# Antibody Fv mutations at a largely apolar site on a GyrI-like protein

A surface rich in aliphatic and aromatic side chains offers few charges to steer a binder, which must match its shape without stranding polar groups away from water. Such a site, formed by helices, loops and a short stretch of strand, was the one addressed here on a GyrI-like small molecule binding domain-containing protein from Spirosoma. All structures and statements about binding come from computation, and none from experiment.

Target sequence: MYIERDKYDQLPFAIQTGALQLWGTLLASYQQANELHQLYQFNDFLAELHYNQQQQVVGISTFPVLIN

Starting Fv: VH: EVQLVESGGGLVQPGGSLRLSCEASEIEIEDDVMNWVRQAPGKGLEWVSIIDQNGNTYYADSVKGRFTISRDNSKNTMYLQMNSLRAEDTAVYYCARDLIVFIFDFWGQGTLVTVSS VL: QSVLTQPPSVSAAPGQKVTISCSGSSSDDDDLVVSWYQQLPGTAPKLLIYDNNKRPSGIPDRFSGSKSGTSATLGITGLQTGDEADYYCGTIEVLAIRAVFGGGTKLTVL

Antibody residues carry the prefix H: (heavy chain) or L: (light chain) and are numbered sequentially along each chain. Residues without a prefix belong to the target. Each step was built on and compared with the baseline, the best design up to that point.

In the starting model, CDR-H2 lay along Pro12, Phe13 and Ala14, CDR-H3 met Gly18 and Leu22, and H:Asp31 hydrogen-bonded to Gln56. The light chain covered Met1, Leu11, Pro12, Ile15, Leu22 and Trp23.

## Step 1. L:D31G

L:D31G improved predicted binding and became the baseline. In CDR-L1, L:Asp31 had rested against Met1, whereas the glycine formed a hydrogen bond to Trp23 through its backbone. L:Val94 also lost contact with Met1. Removing a carboxylate from apolar surroundings may have helped the loop approach the tryptophan.

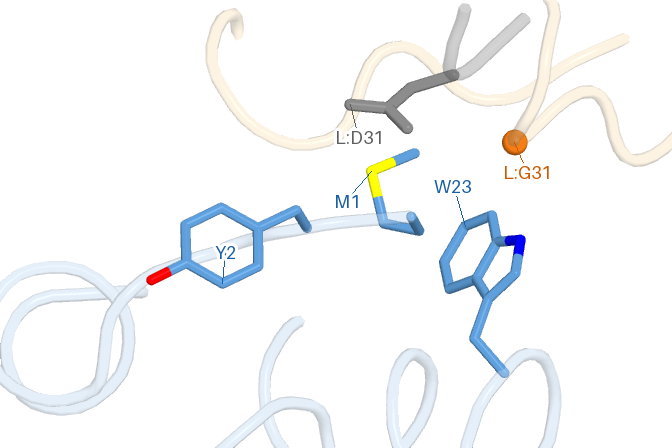
L:D31G near target Met1, Tyr2 and Trp23, with the old side chain gray, the new one orange and target residues blue, as in all close-ups. Only one of the repeated predictions is pictured each time, with dashes for its possible hydrogen bonds; the text counts only contacts that most of the models share.

## Step 2. H:Y58L

With H:Y58L, predicted binding was reduced, and the mutation was discarded. The CDR-H2 tyrosine had lain against Pro12, a common pairing of aromatic and proline rings. The leucine variant could not be placed reliably on the target, so the cause remained unclear.

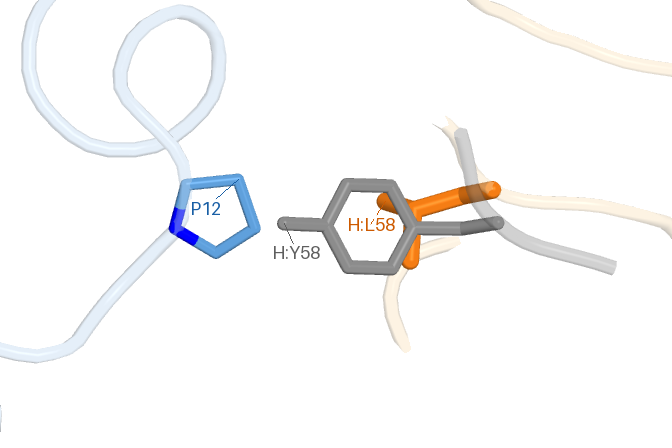
H:Y58L beside target Pro12.

## Step 3. H:I103W/L:D51N/L:L95K

The combination H:I103W/L:D51N/L:L95K greatly reduced predicted binding and was dropped. H:Ile103 in CDR-H3 had grazed Leu22, L:Asp51 in CDR-L2 had sat against that same leucine, and L:Leu95 in CDR-L3 had brushed Lys7 and Leu11. No dependable model emerged. Added bulk near Leu22 or a positive charge near Lys7 could have been responsible, but this step could not separate the mutations.

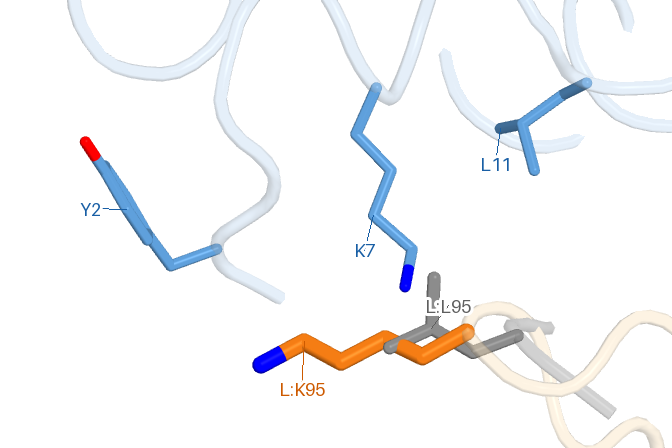
L:L95K with target Tyr2, Lys7 and Leu11.

## Step 4. H:N54R

Predicted binding was reduced by H:N54R, and the baseline was retained. H:Asn54 in CDR-H2 had contacted Phe13. Arginine can lie favorably against an aromatic ring, but in this background the complex was too uncertain to show where the longer side chain went.

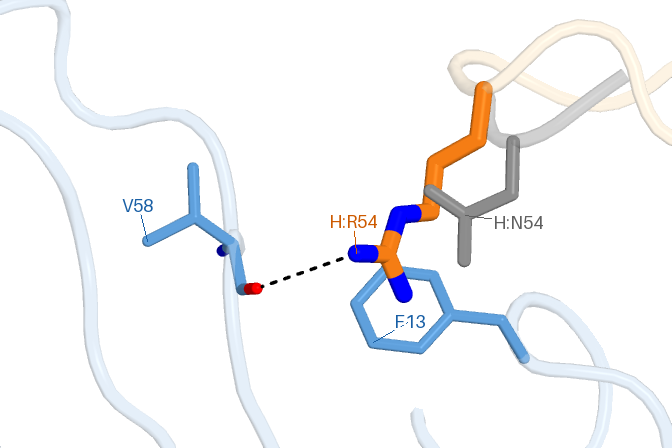
H:N54R with target Phe13 and Val58.

## Step 5. H:Q53M

H:Q53M sharply reduced predicted binding and was not kept. H:Gln53, also in CDR-H2, had leaned on Phe13. Methionine would ordinarily suit such a partner, and with no trustworthy structure for the variant, the contacts left the loss unexplained.

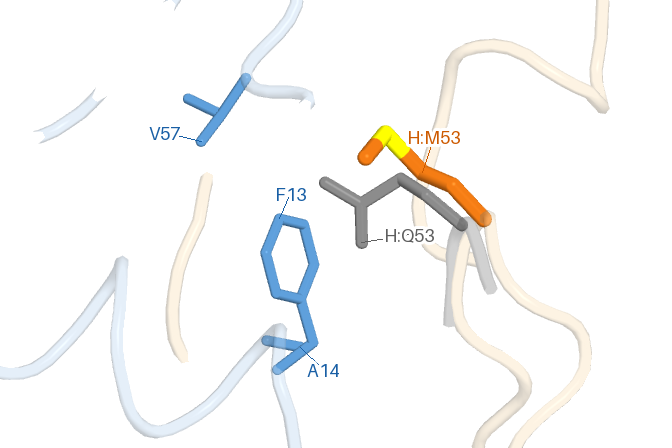
H:Q53M, overlaid on the earlier design's pose, with target Phe13, Ala14 and Val57.

## Step 6. L:D51F

A large reduction in predicted binding followed L:D51F, which was rejected. Replacing the aspartate beside Leu22 with phenylalanine offered a better match in polarity, yet the binding mode became uncertain. The ring may have needed more room than this position allowed.

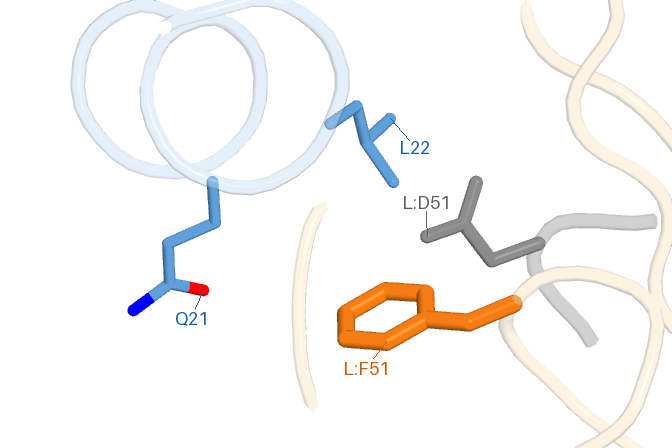
L:D51F near target Gln21 and Leu22.

## Step 7. H:I103W

On its own, H:I103W greatly reduced predicted binding and was set aside. The isoleucine had made only glancing contact with Leu22, and the tryptophan variant had no well-defined placement. An indole may have crowded the target or the neighboring antibody loops. This mutation could have accounted for the loss in step 3, although that did not show its companions to be harmless.

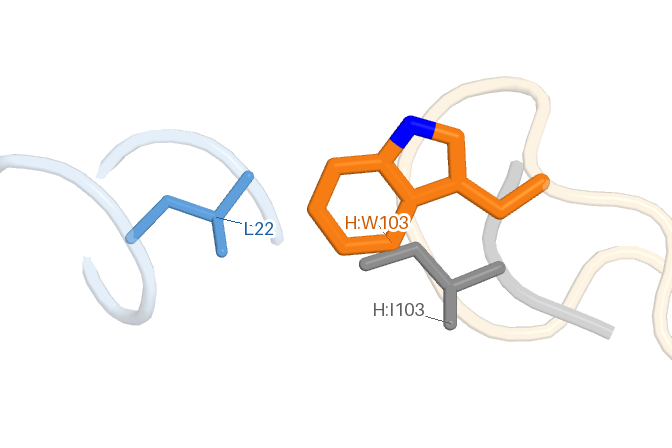
H:I103W beside target Leu22.

## Step 8. H:Y58V

H:Y58V improved predicted binding and was carried forward. The valine only skimmed Pro12, but H:Asn56 now lay against that proline, and H:Asp52 gained hydrogen bonds to the backbone of Phe13 and Ala14. Exposed amides near the start of a helix are natural partners for a carboxylate. Since leucine had reduced predicted binding here, losing the ring was not sufficient. The shorter, β-branched valine may have let CDR-H2 settle more favorably.

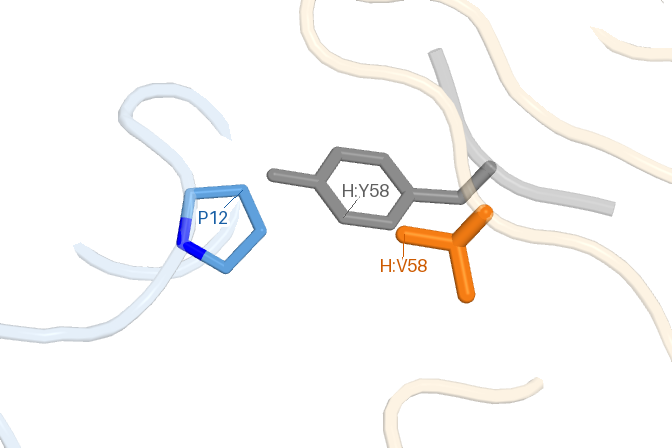
H:Y58V beside target Pro12.

## Step 9. H:I100K

Predicted binding was strongly reduced by H:I100K, so the isoleucine stayed. This CDR-H3 residue had been in contact with Leu22, and the lysine variant gave no reliable complex. Placing a charged amine against an apolar helix face probably carried a desolvation cost.

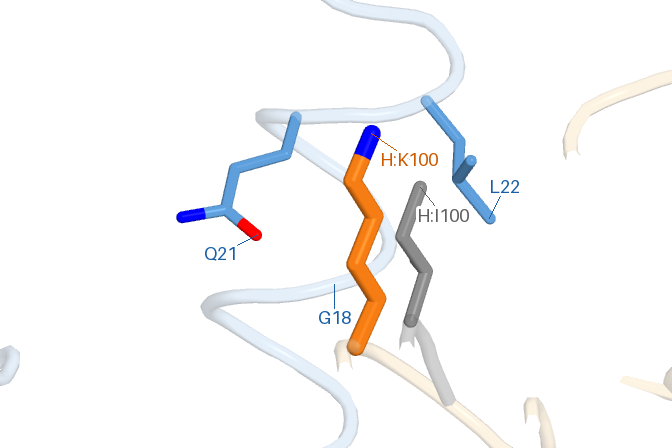
H:I100K with target Gly18, Gln21 and Leu22.

## Step 10. L:L95P

L:L95P caused a large reduction in predicted binding and was discarded. In the current baseline, L:Leu95 lay against Ile3 and Lys7. The variant's position on the target was unresolved, but proline would both shorten the side chain and constrain the CDR-L3 backbone, either of which could have disrupted that fit.

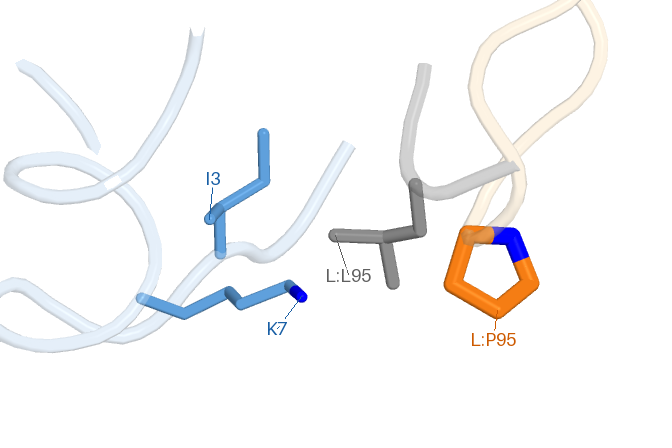
L:L95P, overlaid on the earlier design's pose, with target Ile3 and Lys7.

## Step 11. H:Q53E

H:Q53E reduced predicted binding and was not adopted. Glutamate kept the contact that glutamine had made with Phe13. Because the two are nearly identical in shape, the likely liability was a negative charge beside the aromatic ring and next to H:Asp52.

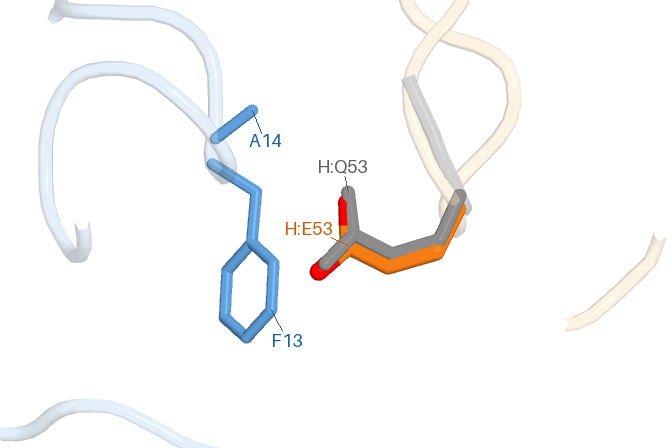
H:Q53E with target Phe13 and Ala14.

## Step 12. H:D52Y

With H:D52Y, predicted binding was greatly reduced, and the aspartate was retained. H:Asp52 had touched Ala14 while hydrogen-bonding to the backbone of Phe13 and Ala14. The variant could not be modelled with confidence. Tyrosine was presumably too large for this spot and unable to reproduce the carboxylate's geometry.

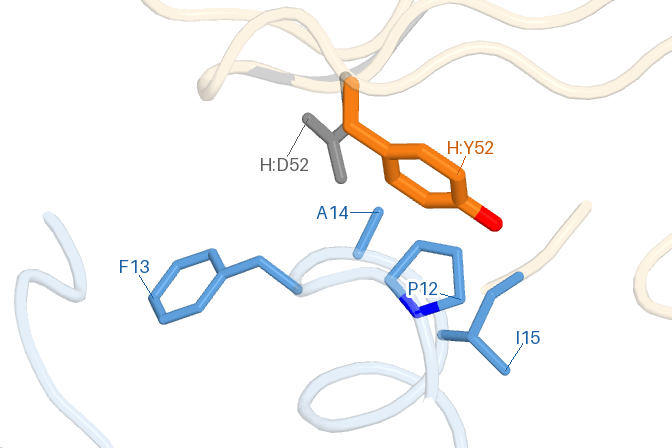
H:D52Y, overlaid on the earlier design's pose, with target Pro12, Phe13, Ala14 and Ile15.

## Step 13. H:E28K/H:D32L/H:N54R

Together, H:E28K/H:D32L/H:N54R improved predicted binding, and all three entered the baseline. The CDR-H1 positions H:28 and H:32 made no persistent target contact before or after, although their mutation made the loop less acidic. H:Arg54 preserved the contact with Phe13 and added a hydrogen bond to the backbone of Val58 in the strand.

That added reach was a plausible contribution, but no single mutation could be credited. H:N54R alone had reduced predicted binding in step 4, so its effect may have depended on H:Val58 or on the CDR-H1 changes.

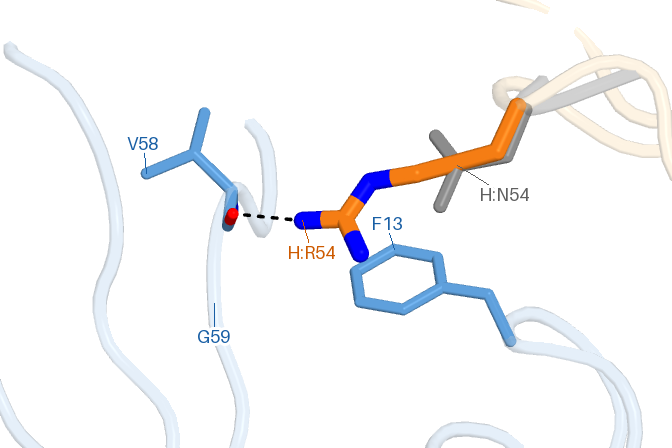
H:N54R with target Phe13, Val58 and Gly59.

## Step 14. H:Q53M

On the new baseline, H:Q53M left predicted binding essentially unchanged and was not kept. Methionine took over the glutamine's contact with Phe13, while L:Asp51 lost its contact with Leu22. The contrast with step 5 suggested that tolerance at this position depended on the surrounding sequence.

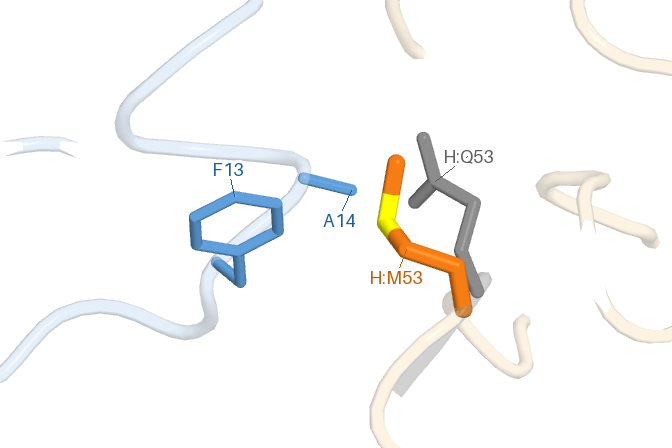
H:Q53M with target Phe13 and Ala14.

## Step 15. H:V33L/L:G31W/L:V94A

Predicted binding was greatly reduced by H:V33L/L:G31W/L:V94A, and the set was rejected. H:Val33 in CDR-H1 had met Ala14, L:Gly31 had hydrogen-bonded to Trp23, and L:Val94 in CDR-L3 had contacted Met1, Ile3 and Trp23. No credible arrangement was obtained for the variant. Crowding at the first two positions and lost apolar contact at the third were all possible, but none was tested alone.

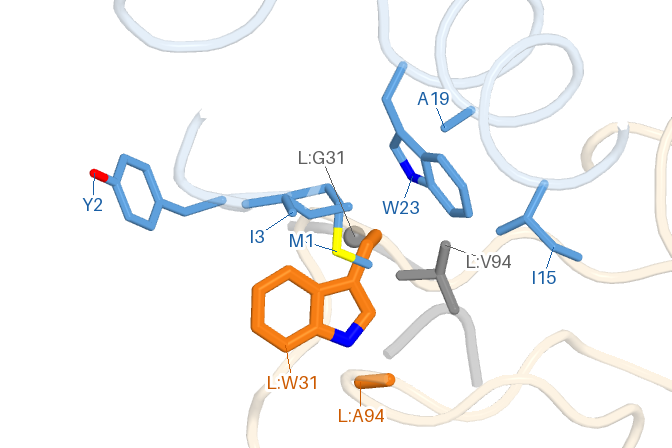
L:V94A and L:G31W, overlaid on the earlier design's pose, with target Met1, Tyr2, Ile3, Ile15, Ala19 and Trp23.

## Step 16. H:D105Y

H:D105Y improved predicted binding and joined the baseline. Neither residue at this CDR-H3 position made lasting contact with the target. Elsewhere, H:Val101 lost contact with Gly18 and L:Ile92 with Trp23. The contacts therefore did not explain the gain, although an indirect effect on loop conformation or charge was possible.

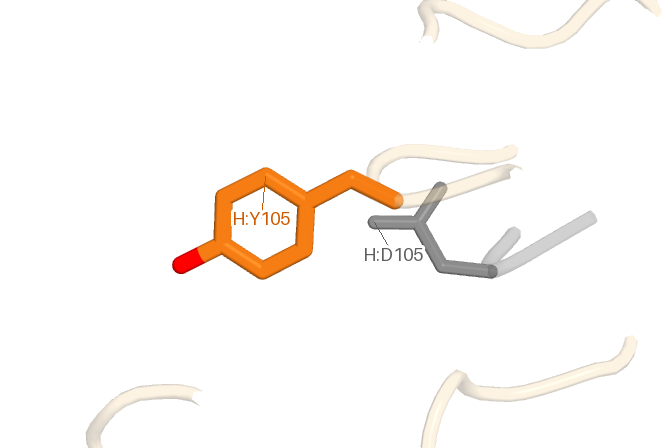
H:D105Y, with no target residue close enough to be drawn.

## Step 17. H:D31H

Predicted binding was effectively unchanged by H:D31H, and the baseline stood. The CDR-H1 aspartate had rested against Gln56, while histidine touched both Gln56 and Val58. The extra contact brought no evident advantage, suggesting some latitude at this edge of the site.

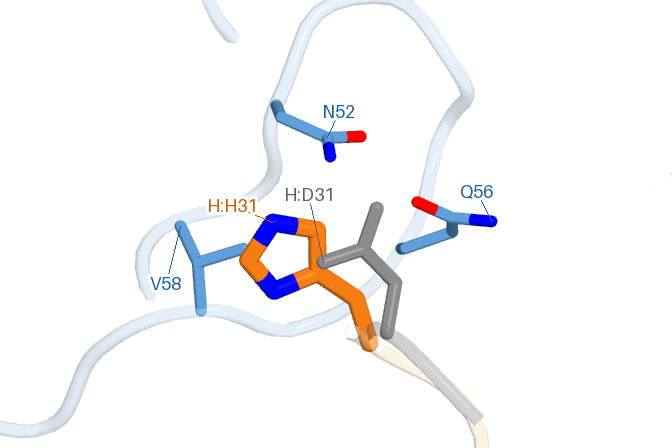
H:D31H with target Asn52, Gln56 and Val58.

## Step 18. H:I100L

H:I100L reduced predicted binding and was discarded. Leucine contacted Gln21 and Leu22, as isoleucine had. H:Val101 regained Gly18 and L:Ile92 regained Trp23, but L:Ile97 lost Leu11. Considered alongside the lysine variant, this suggested that the position needed isoleucine's particular shape as well as its hydrophobicity.

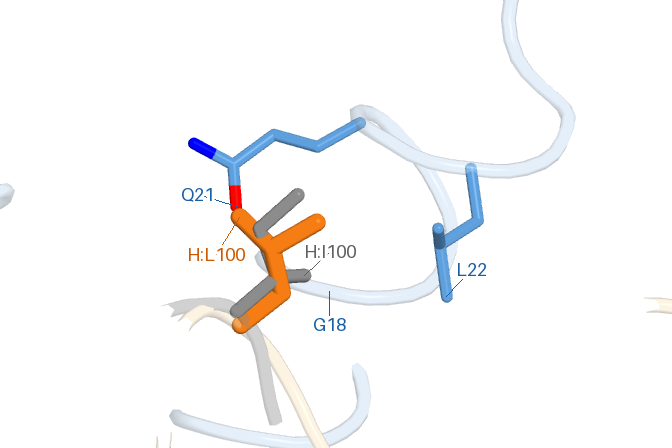
H:I100L with target Gly18, Gln21 and Leu22.

## The final design and the requirements of the site

The best design was the step 16 baseline, carrying H:E28K/H:D32L/H:N54R/H:Y58V/H:D105Y/L:D31G. Its predicted binding was greatly improved over the start, and its interface was modelled with confidence.

Final Fv: VH: EVQLVESGGGLVQPGGSLRLSCEASEIKIEDLVMNWVRQAPGKGLEWVSIIDQRGNTVYADSVKGRFTISRDNSKNTMYLQMNSLRAEDTAVYYCARDLIVFIFYFWGQGTLVTVSS VL: QSVLTQPPSVSAAPGQKVTISCSGSSSDDDGLVVSWYQQLPGTAPKLLIYDNNKRPSGIPDRFSGSKSGTSATLGITGLQTGDEADYYCGTIEVLAIRAVFGGGTKLTVL

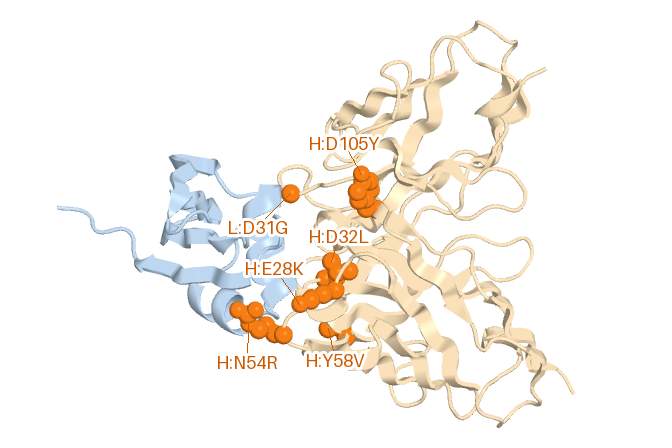
The final complex, with the target pale blue, the binder pale orange and side chains that differ from the start shown as orange spheres.

The predictions favored closely fitted apolar side chains over most of the site. H:Ile100 covered Gln21 and Leu22, while H:Val33, H:Val101 and H:Phe102 shared Ala14 and Ile15. In the light chain, L:Val33 met Leu22 and Trp23, and L:Val94, L:Leu95 and L:Ile97 spanned Met1, Ile3, Lys7, Leu11, Pro12, Ile15 and Trp23. Several of these roles rested on modelled contacts alone.

The favored hydrogen bonds involved backbone atoms. They came from a short carboxylate at H:52 facing Phe13 and Ala14, a glycine at L:31 beside Trp23 and, in the final background, an arginine at H:54 reaching target Val58. Valine was preferred at H:58, with H:Asn56 covering Pro12, and neutral glutamine suited H:53.

The predictions disfavored large aromatics at H:52, H:103 and L:51, lysine or leucine at H:100, glutamate at H:53 and proline at L:95. Additional contacts did not by themselves improve predicted binding, and mutations in CDR-H2 had to be judged in the sequence that would carry them.